Biochemist: A leucine on a short helix, with two tyrosines just beyond it, marks the site on our target, a bacterial FeS cluster biogenesis domain-containing protein.

The target sequence is: MTQATQPAKGIMMTEAALKHVLELRDKHGKDLCLRVGVKGGGCSGMSYTMDFEDPANIRPDDEVFDYDGFKVVSDPKSMLYIYGLVLDYSNALIGGGFKFMNPNATQTCGCGTSFSA

The starting minibinder, 64 residues long, is: SPRRSPRELRRVMNRFFRKLQRIIDEGDEDMDYEMVIRNFDRILRENGGSEAQRRELRRLHRRV

A model of the two together, with the target as the first chain:
């Protein structure tokens, strides 16, 4: 279902974001999960992080969200910042890529996004 | 529109309030408590949070 009604998950992904994340995971050829979090030091004080990770590294106190067998995980401290985050993806020629839509943030800048493919 | 039952909201908020309480008690110097408080305040506003939940968030806010 691709309706605008959102499920009650702590980290949400649009259909576009999930599709693109799965494509990136498949390039690794492994059953990896996506770790989403925050760290300090970006231009707005906090930076979002995304990293593919071996599911064996998931800790008991991590928050785990399942998307048809694909796991998105976040540590408990990061979750305090990003609960309610919506991850989107845009194919736009200018300004395209993953978009972190955090309703809590008063500004968003791309300089805080960390991604390696 | 967002759809979250009062029971689900209570469970989620209780879990996160406990985690925030623990971090406050530990005195974590790297935590941006104001940003975290704003996040949960928004979640409660958008999902019809109870007065008890808002009171708990205010209590936690006074400790930071």
């Amino acid at each position: 279902m691709t309706q605008a009604t959102q499920p009650a998950k702590g980290i949400m992904m649009t259909e576009a974001a999930l599709k693109h994340v799965l494509e990136l995971r498949d390039k690794h050829g492994k059953d990896l999960c996506l770790r989403v979090g925050v760290k300090g030091g970006g231009c707005s004080g906090m930076s979002y992080t995304m990293d593919f990770e071996d599911p064996a590294n998931i800790r008991p106190d991590d928050e785990v969200f399942d998307y048809d067998g694909f796991k998105v995980v976040s540590d408990p401290k990061s979750m305090l910042y990003i609960y309610g985050l919506v991850l989107d993806y845009s194919n736009a020629l200018i300004g395209g890529g993953f978009k972190f839509m955090n309703p809590n943030a008063t500004q968003t800048c791309g300089c805080g996004t960390s991604f390696s493919a | 529109s967002p759809r979250r039952s009062p029971r689900e909201l209570r469970r989620v908020m209780n879990r996160f309030f406990r985690k925030l309480q623990r971090i406050i008690d530990e005195g974590d110097e790297d935590m941006d408590y104001e940003m975290v408080i704003r996040n949960f305040d928004r979640i409660l506003r958008e999902n019809g949070g109870s007065e008890a939940q808002r009171r708990e968030l205010r209590r936690l806010h006074r400790r930071v």

How should I read the comparisons?

Structural biologist: All structures and outcomes here come from computation, not from experiment. Each variant is built on the current lead, the best design so far, and compared with it. Changes are always in the binder.

Biochemist: What does N39S do in helix 2?

Structural biologist: Predicted binding is essentially unchanged. Neither the start nor this variant can be placed reliably on the target, so there are no contacts to compare.

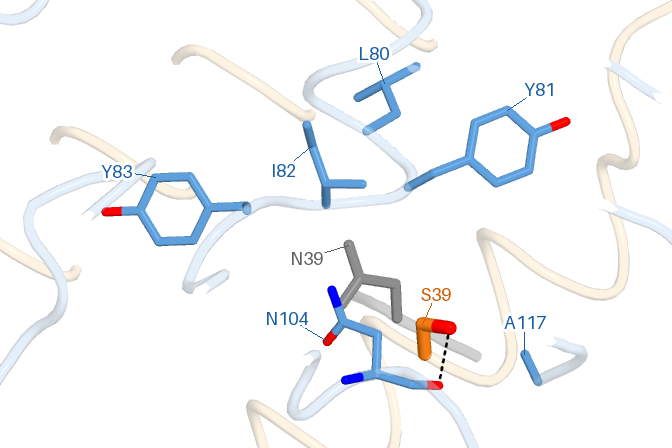
N39S is shown with the old side chain gray, the new one orange, and target residues L80, Y81, I82, Y83, N104 and A117 blue. The close-ups each come from a single predicted structure, whose polar contacts are dashed; the description keeps to bonds found in a majority of the models.

Biochemist: And V12I, in helix 1?

Structural biologist: It scores about level with the start. The side chain grows by one carbon, and the binder's placement remains uncertain.

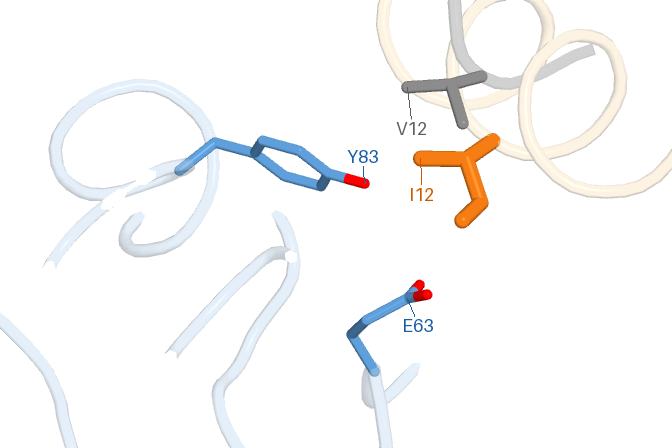
V12I appears with target residues E63 and Y83.

Biochemist: What about S1H at the N-terminus with V36E in helix 2?

Structural biologist: The pair underperforms in silico. Without a dependable model of the complex, I can't trace that to a contact or to either change.

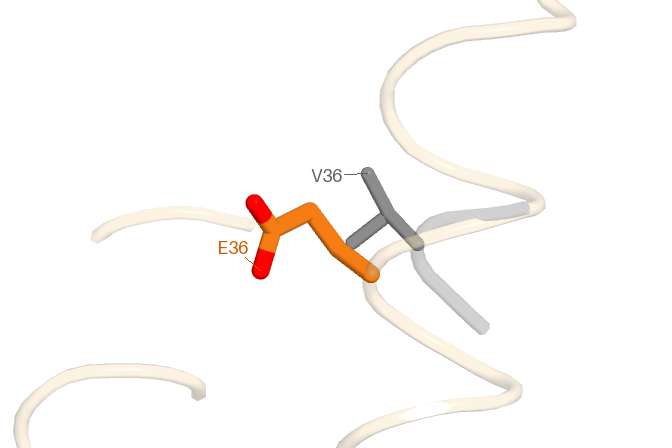
V36E is shown with the old binder overlaid on the new pose and no target residue close enough to draw.

Biochemist: How do F16I in helix 1 and F40L in helix 2 fare together?

Structural biologist: They make little computed difference. Two aromatic rings give way to smaller aliphatic groups, still without a clear docking arrangement.

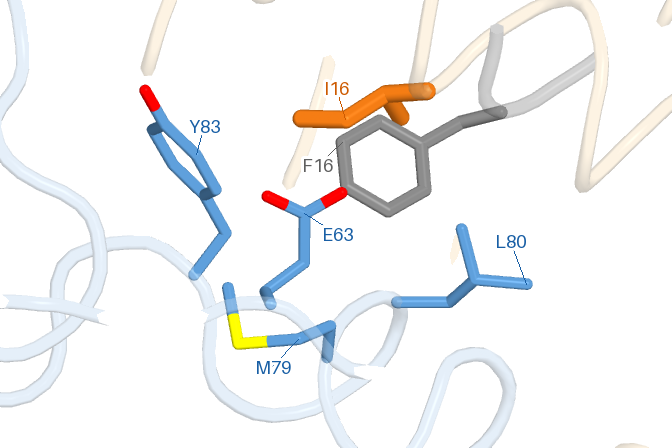
F16I appears with target residues E63, M79, L80 and Y83.

Biochemist: And D28Y, in the loop between those helices?

Structural biologist: It scores below the start. A ring replaces a negative charge, but the placement is too uncertain to explain the drop.

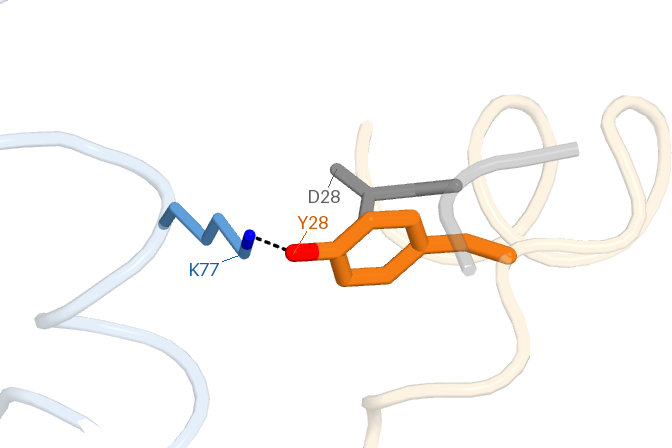
D28Y is shown with target residue K77.

Biochemist: What of R3K in the N-terminal loop, plus I43K in helix 2?

Structural biologist: Together they are computed to be unfavorable, so the start remains the current lead. One keeps a charge and the other adds one, but no trustworthy contacts tell us which matters.

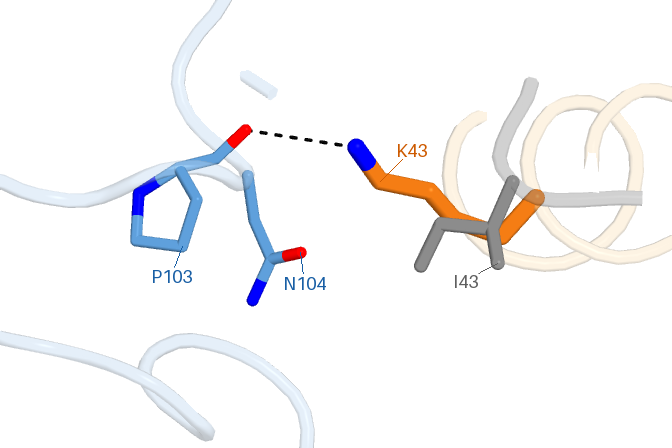
I43K appears with target residues P103 and N104, the old binder overlaid on the new pose.

Biochemist: What happens with K19H, in helix 1?

Structural biologist: Predicted binding is improved, and this becomes the current lead. The binder now has a credible placement, with its H19 against target P76. A compact ring may suit that proline surface better than a long, positively charged lysine.

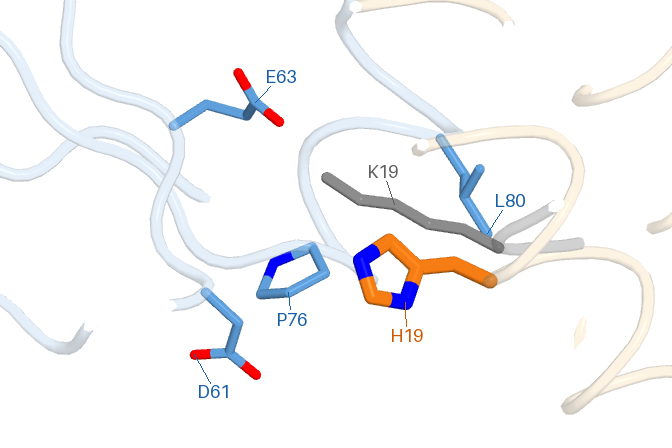
K19H is shown with target residues D61, E63, P76 and L80.

Biochemist: And H19N at the same position?

Structural biologist: It scores about the same, so H19 stays. Asparagine only grazes target P76, and binder R4 loses its hydrogen bond to the backbone of target A8. Since that costs little, the earlier gain may owe more to removing lysine than to adding a ring.

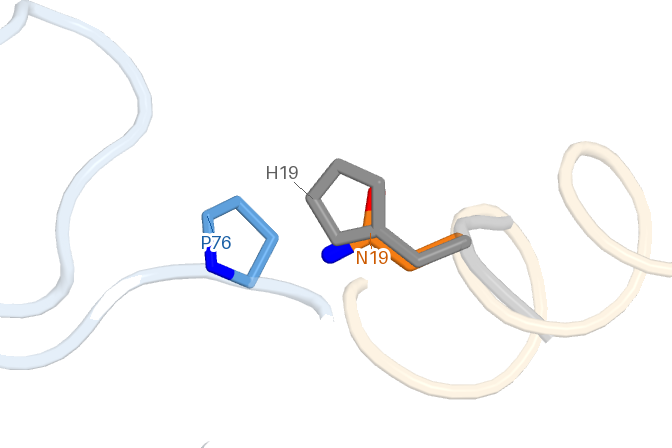
H19N appears with target residue P76.

Biochemist: What about D30M, in the connecting loop?

Structural biologist: It underperforms the current lead in silico. Aspartate and methionine both merely brush target Y81, so the contacts don't explain the loss.

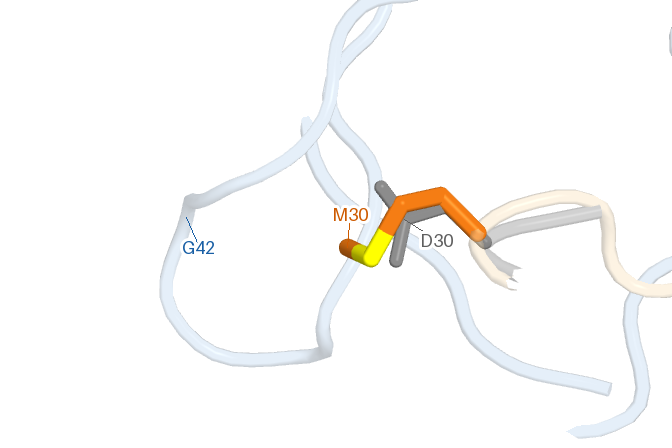
D30M is shown with target residue G42.

Biochemist: How does R4M fare in the N-terminal loop?

Structural biologist: It scores above the current lead and is carried forward. R4 lies against target A8 and hydrogen-bonds to its backbone, whereas M4 rests on target Y83. A flexible, nonpolar methionine suits an aromatic ring, which may outweigh losing both those contacts and the one between binder F16 and target M79.

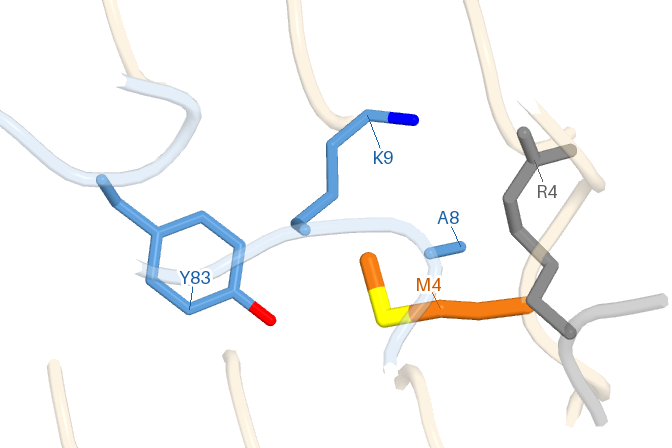
R4M appears with target residues A8, K9 and Y83, the old binder overlaid on the new pose.

Biochemist: And R38L, in helix 2?

Structural biologist: Predicted binding is reduced. R38 just reaches target T106, while leucine finds no stable partner. Elsewhere, binder R15 and F16 gain packing against target E63 and M79 respectively, but binder I43 comes off target Y83. The cost may therefore be indirect.

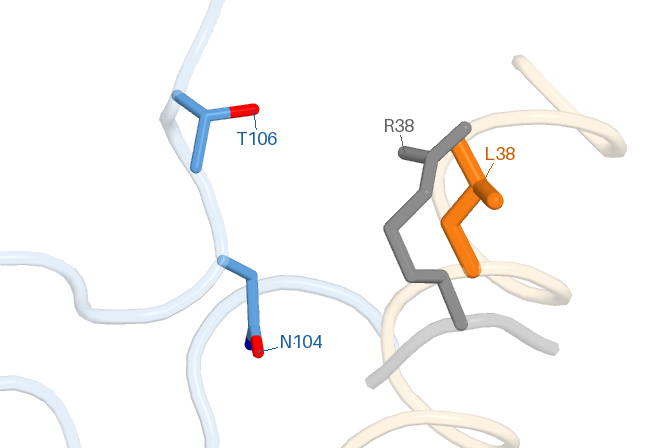
R38L is shown with target residues N104 and T106.

Biochemist: What do F16L and F40L do together, one in each helix?

Structural biologist: They outperform the current lead in silico, and both are kept. Like the phenylalanines, both leucines contact target L80, and position 16 still meets target Y83. Binder H19 gains packing with target L80 and binder R22 a salt bridge with target D61, while binder R15 loses its hydrogen bond to the D61 backbone. Smaller side chains may let the helices settle better, though neither change can be credited alone. The earlier F16I and F40L pair sits in a different background, so it offers no clean comparison.

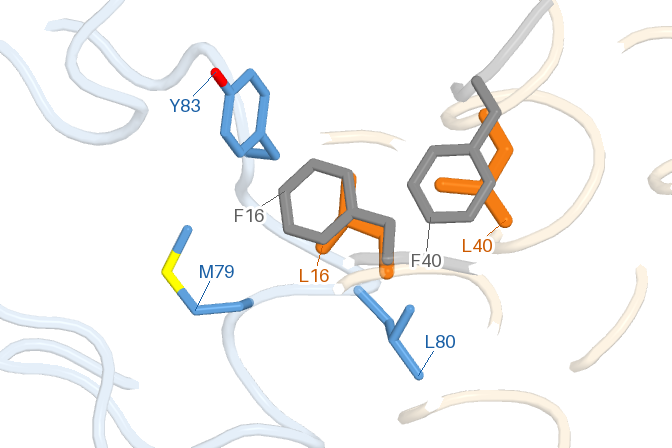
F16L and F40L appear with target residues M79, L80 and Y83.

Biochemist: What about R22K, in helix 1?

Structural biologist: It is computed to be roughly neutral, and R22 stays. Either residue forms the salt bridge with target D61, suggesting that either positive group serves.

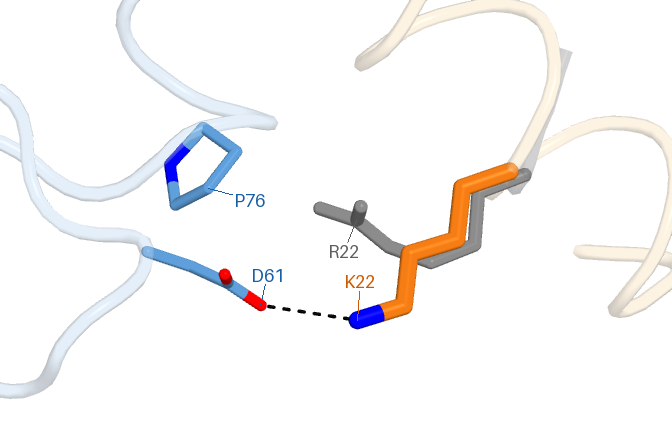
R22K is shown with target residues D61 and P76.

Biochemist: And M4E in the N-terminal loop, with H19F in helix 1?

Structural biologist: That variant scores far below the current lead. E4 trades methionine's packing on target Y83 for a hydrogen bond to it, and lies against target K9. F19 keeps contact with target P76, but lacks the packing on target L80 and the hydrogen bond to target E63 that H19 now makes. Binder M35 also loses its backbone hydrogen bond to target N104. Lost nonpolar contact and a lost polar partner could both contribute, and I can't separate the two changes.

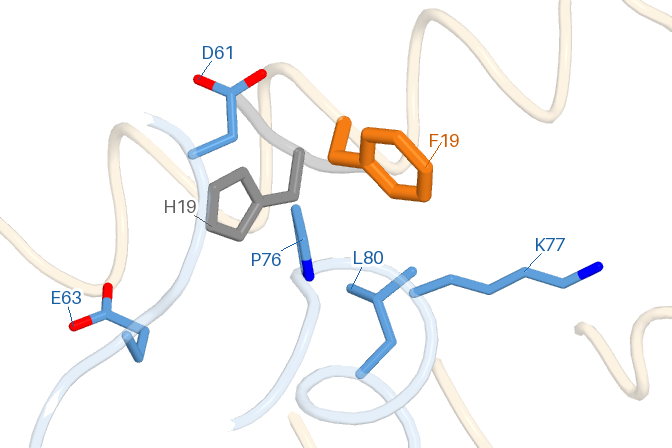
H19F appears with target residues D61, E63, P76, K77 and L80.

Biochemist: What does D32E do in the connecting loop?

Structural biologist: Predicted binding hardly moves, so D32 remains. Both residues lean on target Y81 and hydrogen-bond to it through their own backbone, which probably makes the extra carbon unimportant.

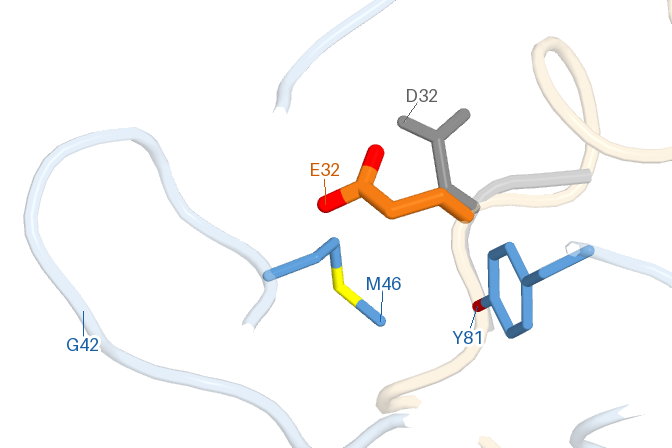
D32E is shown with target residues G42, M46 and Y81.

Biochemist: How about R15A in helix 1 with V36D in helix 2?

Structural biologist: The pair is computed to be strongly unfavorable, and the binder docks differently. R15's salt bridge with target E63 gives way to an alanine contact with target P76. V36 sits against target L80 and Y81, whereas D36 leaves L80, packs against target K77 and Y81, and forms a salt bridge with the first and hydrogen bonds with the second. These new bonds apparently don't repay the lost ion pair and nonpolar packing, though each change's share is unknown.

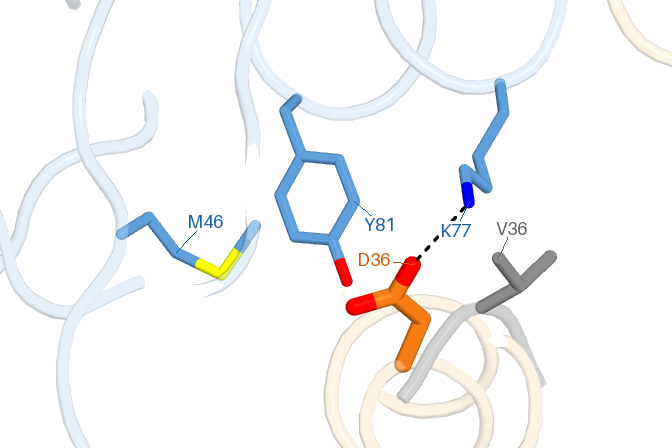
V36D appears with target residues M46, K77 and Y81, the old binder overlaid on the new pose.

Biochemist: And L40K, in helix 2?

Structural biologist: It scores below the current lead. Lysine keeps leucine's contact with target L80 and adds a hydrogen bond to its backbone. However, binder N39 loses its own bond to that backbone, binder M35 loses its backbone bond to target N104, and binder R42 switches from the backbone of target Y83 to that of P103. A charge at this nonpolar contact seems to disturb the surrounding hydrogen bonds.

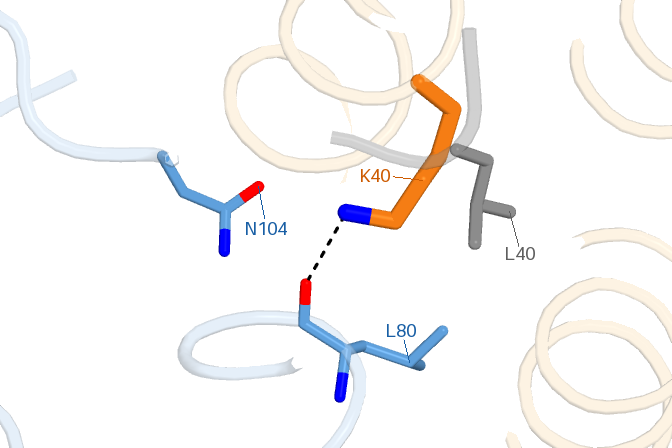
L40K is shown with target residues L80 and N104.

Biochemist: Which design ranks highest overall?

Structural biologist: The one carrying R4M, F16L, K19H and F40L. It scores far above the start, and its interface is predicted with confidence.

Its sequence is: SPRMSPRELRRVMNRLFRHLQRIIDEGDEDMDYEMVIRNLDRILRENGGSEAQRRELRRLHRRV

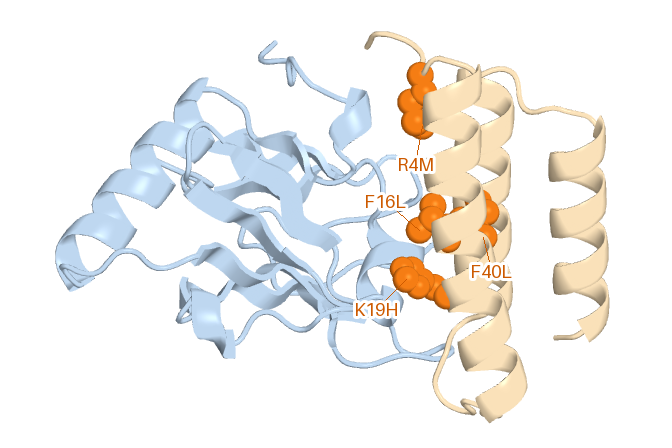
The final complex has the target pale blue and the binder pale orange, with side chains that differ from the start as orange spheres.

Biochemist: So what does this target want from a binder?

Structural biologist: The predictions favor nonpolar, largely aliphatic side chains around target L80, Y81 and Y83. Binder L16, L20, M31, V36 and L40 surround L80; M31, M35 and V36 cover Y81; and M4, V12, L16 and I43 meet Y83. Leucines at 16 and 40 are favored as a pair over phenylalanines.

Around that patch, the modelled interface has complementary polar groups. Binder R15 and H19 engage target E63, arginine or lysine at 22 pairs with target D61, and binder D28 pairs with target K77. Binder N39 and R42 hydrogen-bond to the target backbone, though not every contact's worth is tested separately. Position 19 scores best with a compact polar residue, histidine or asparagine.

The predictions argue against lysine at 19 or 40, leucine at 38, methionine at 30 and tyrosine at 28, and most strongly against M4E with H19F or R15A with V36D. Both of those pairs put a charge on the binder's nonpolar face while removing a partner for target E63.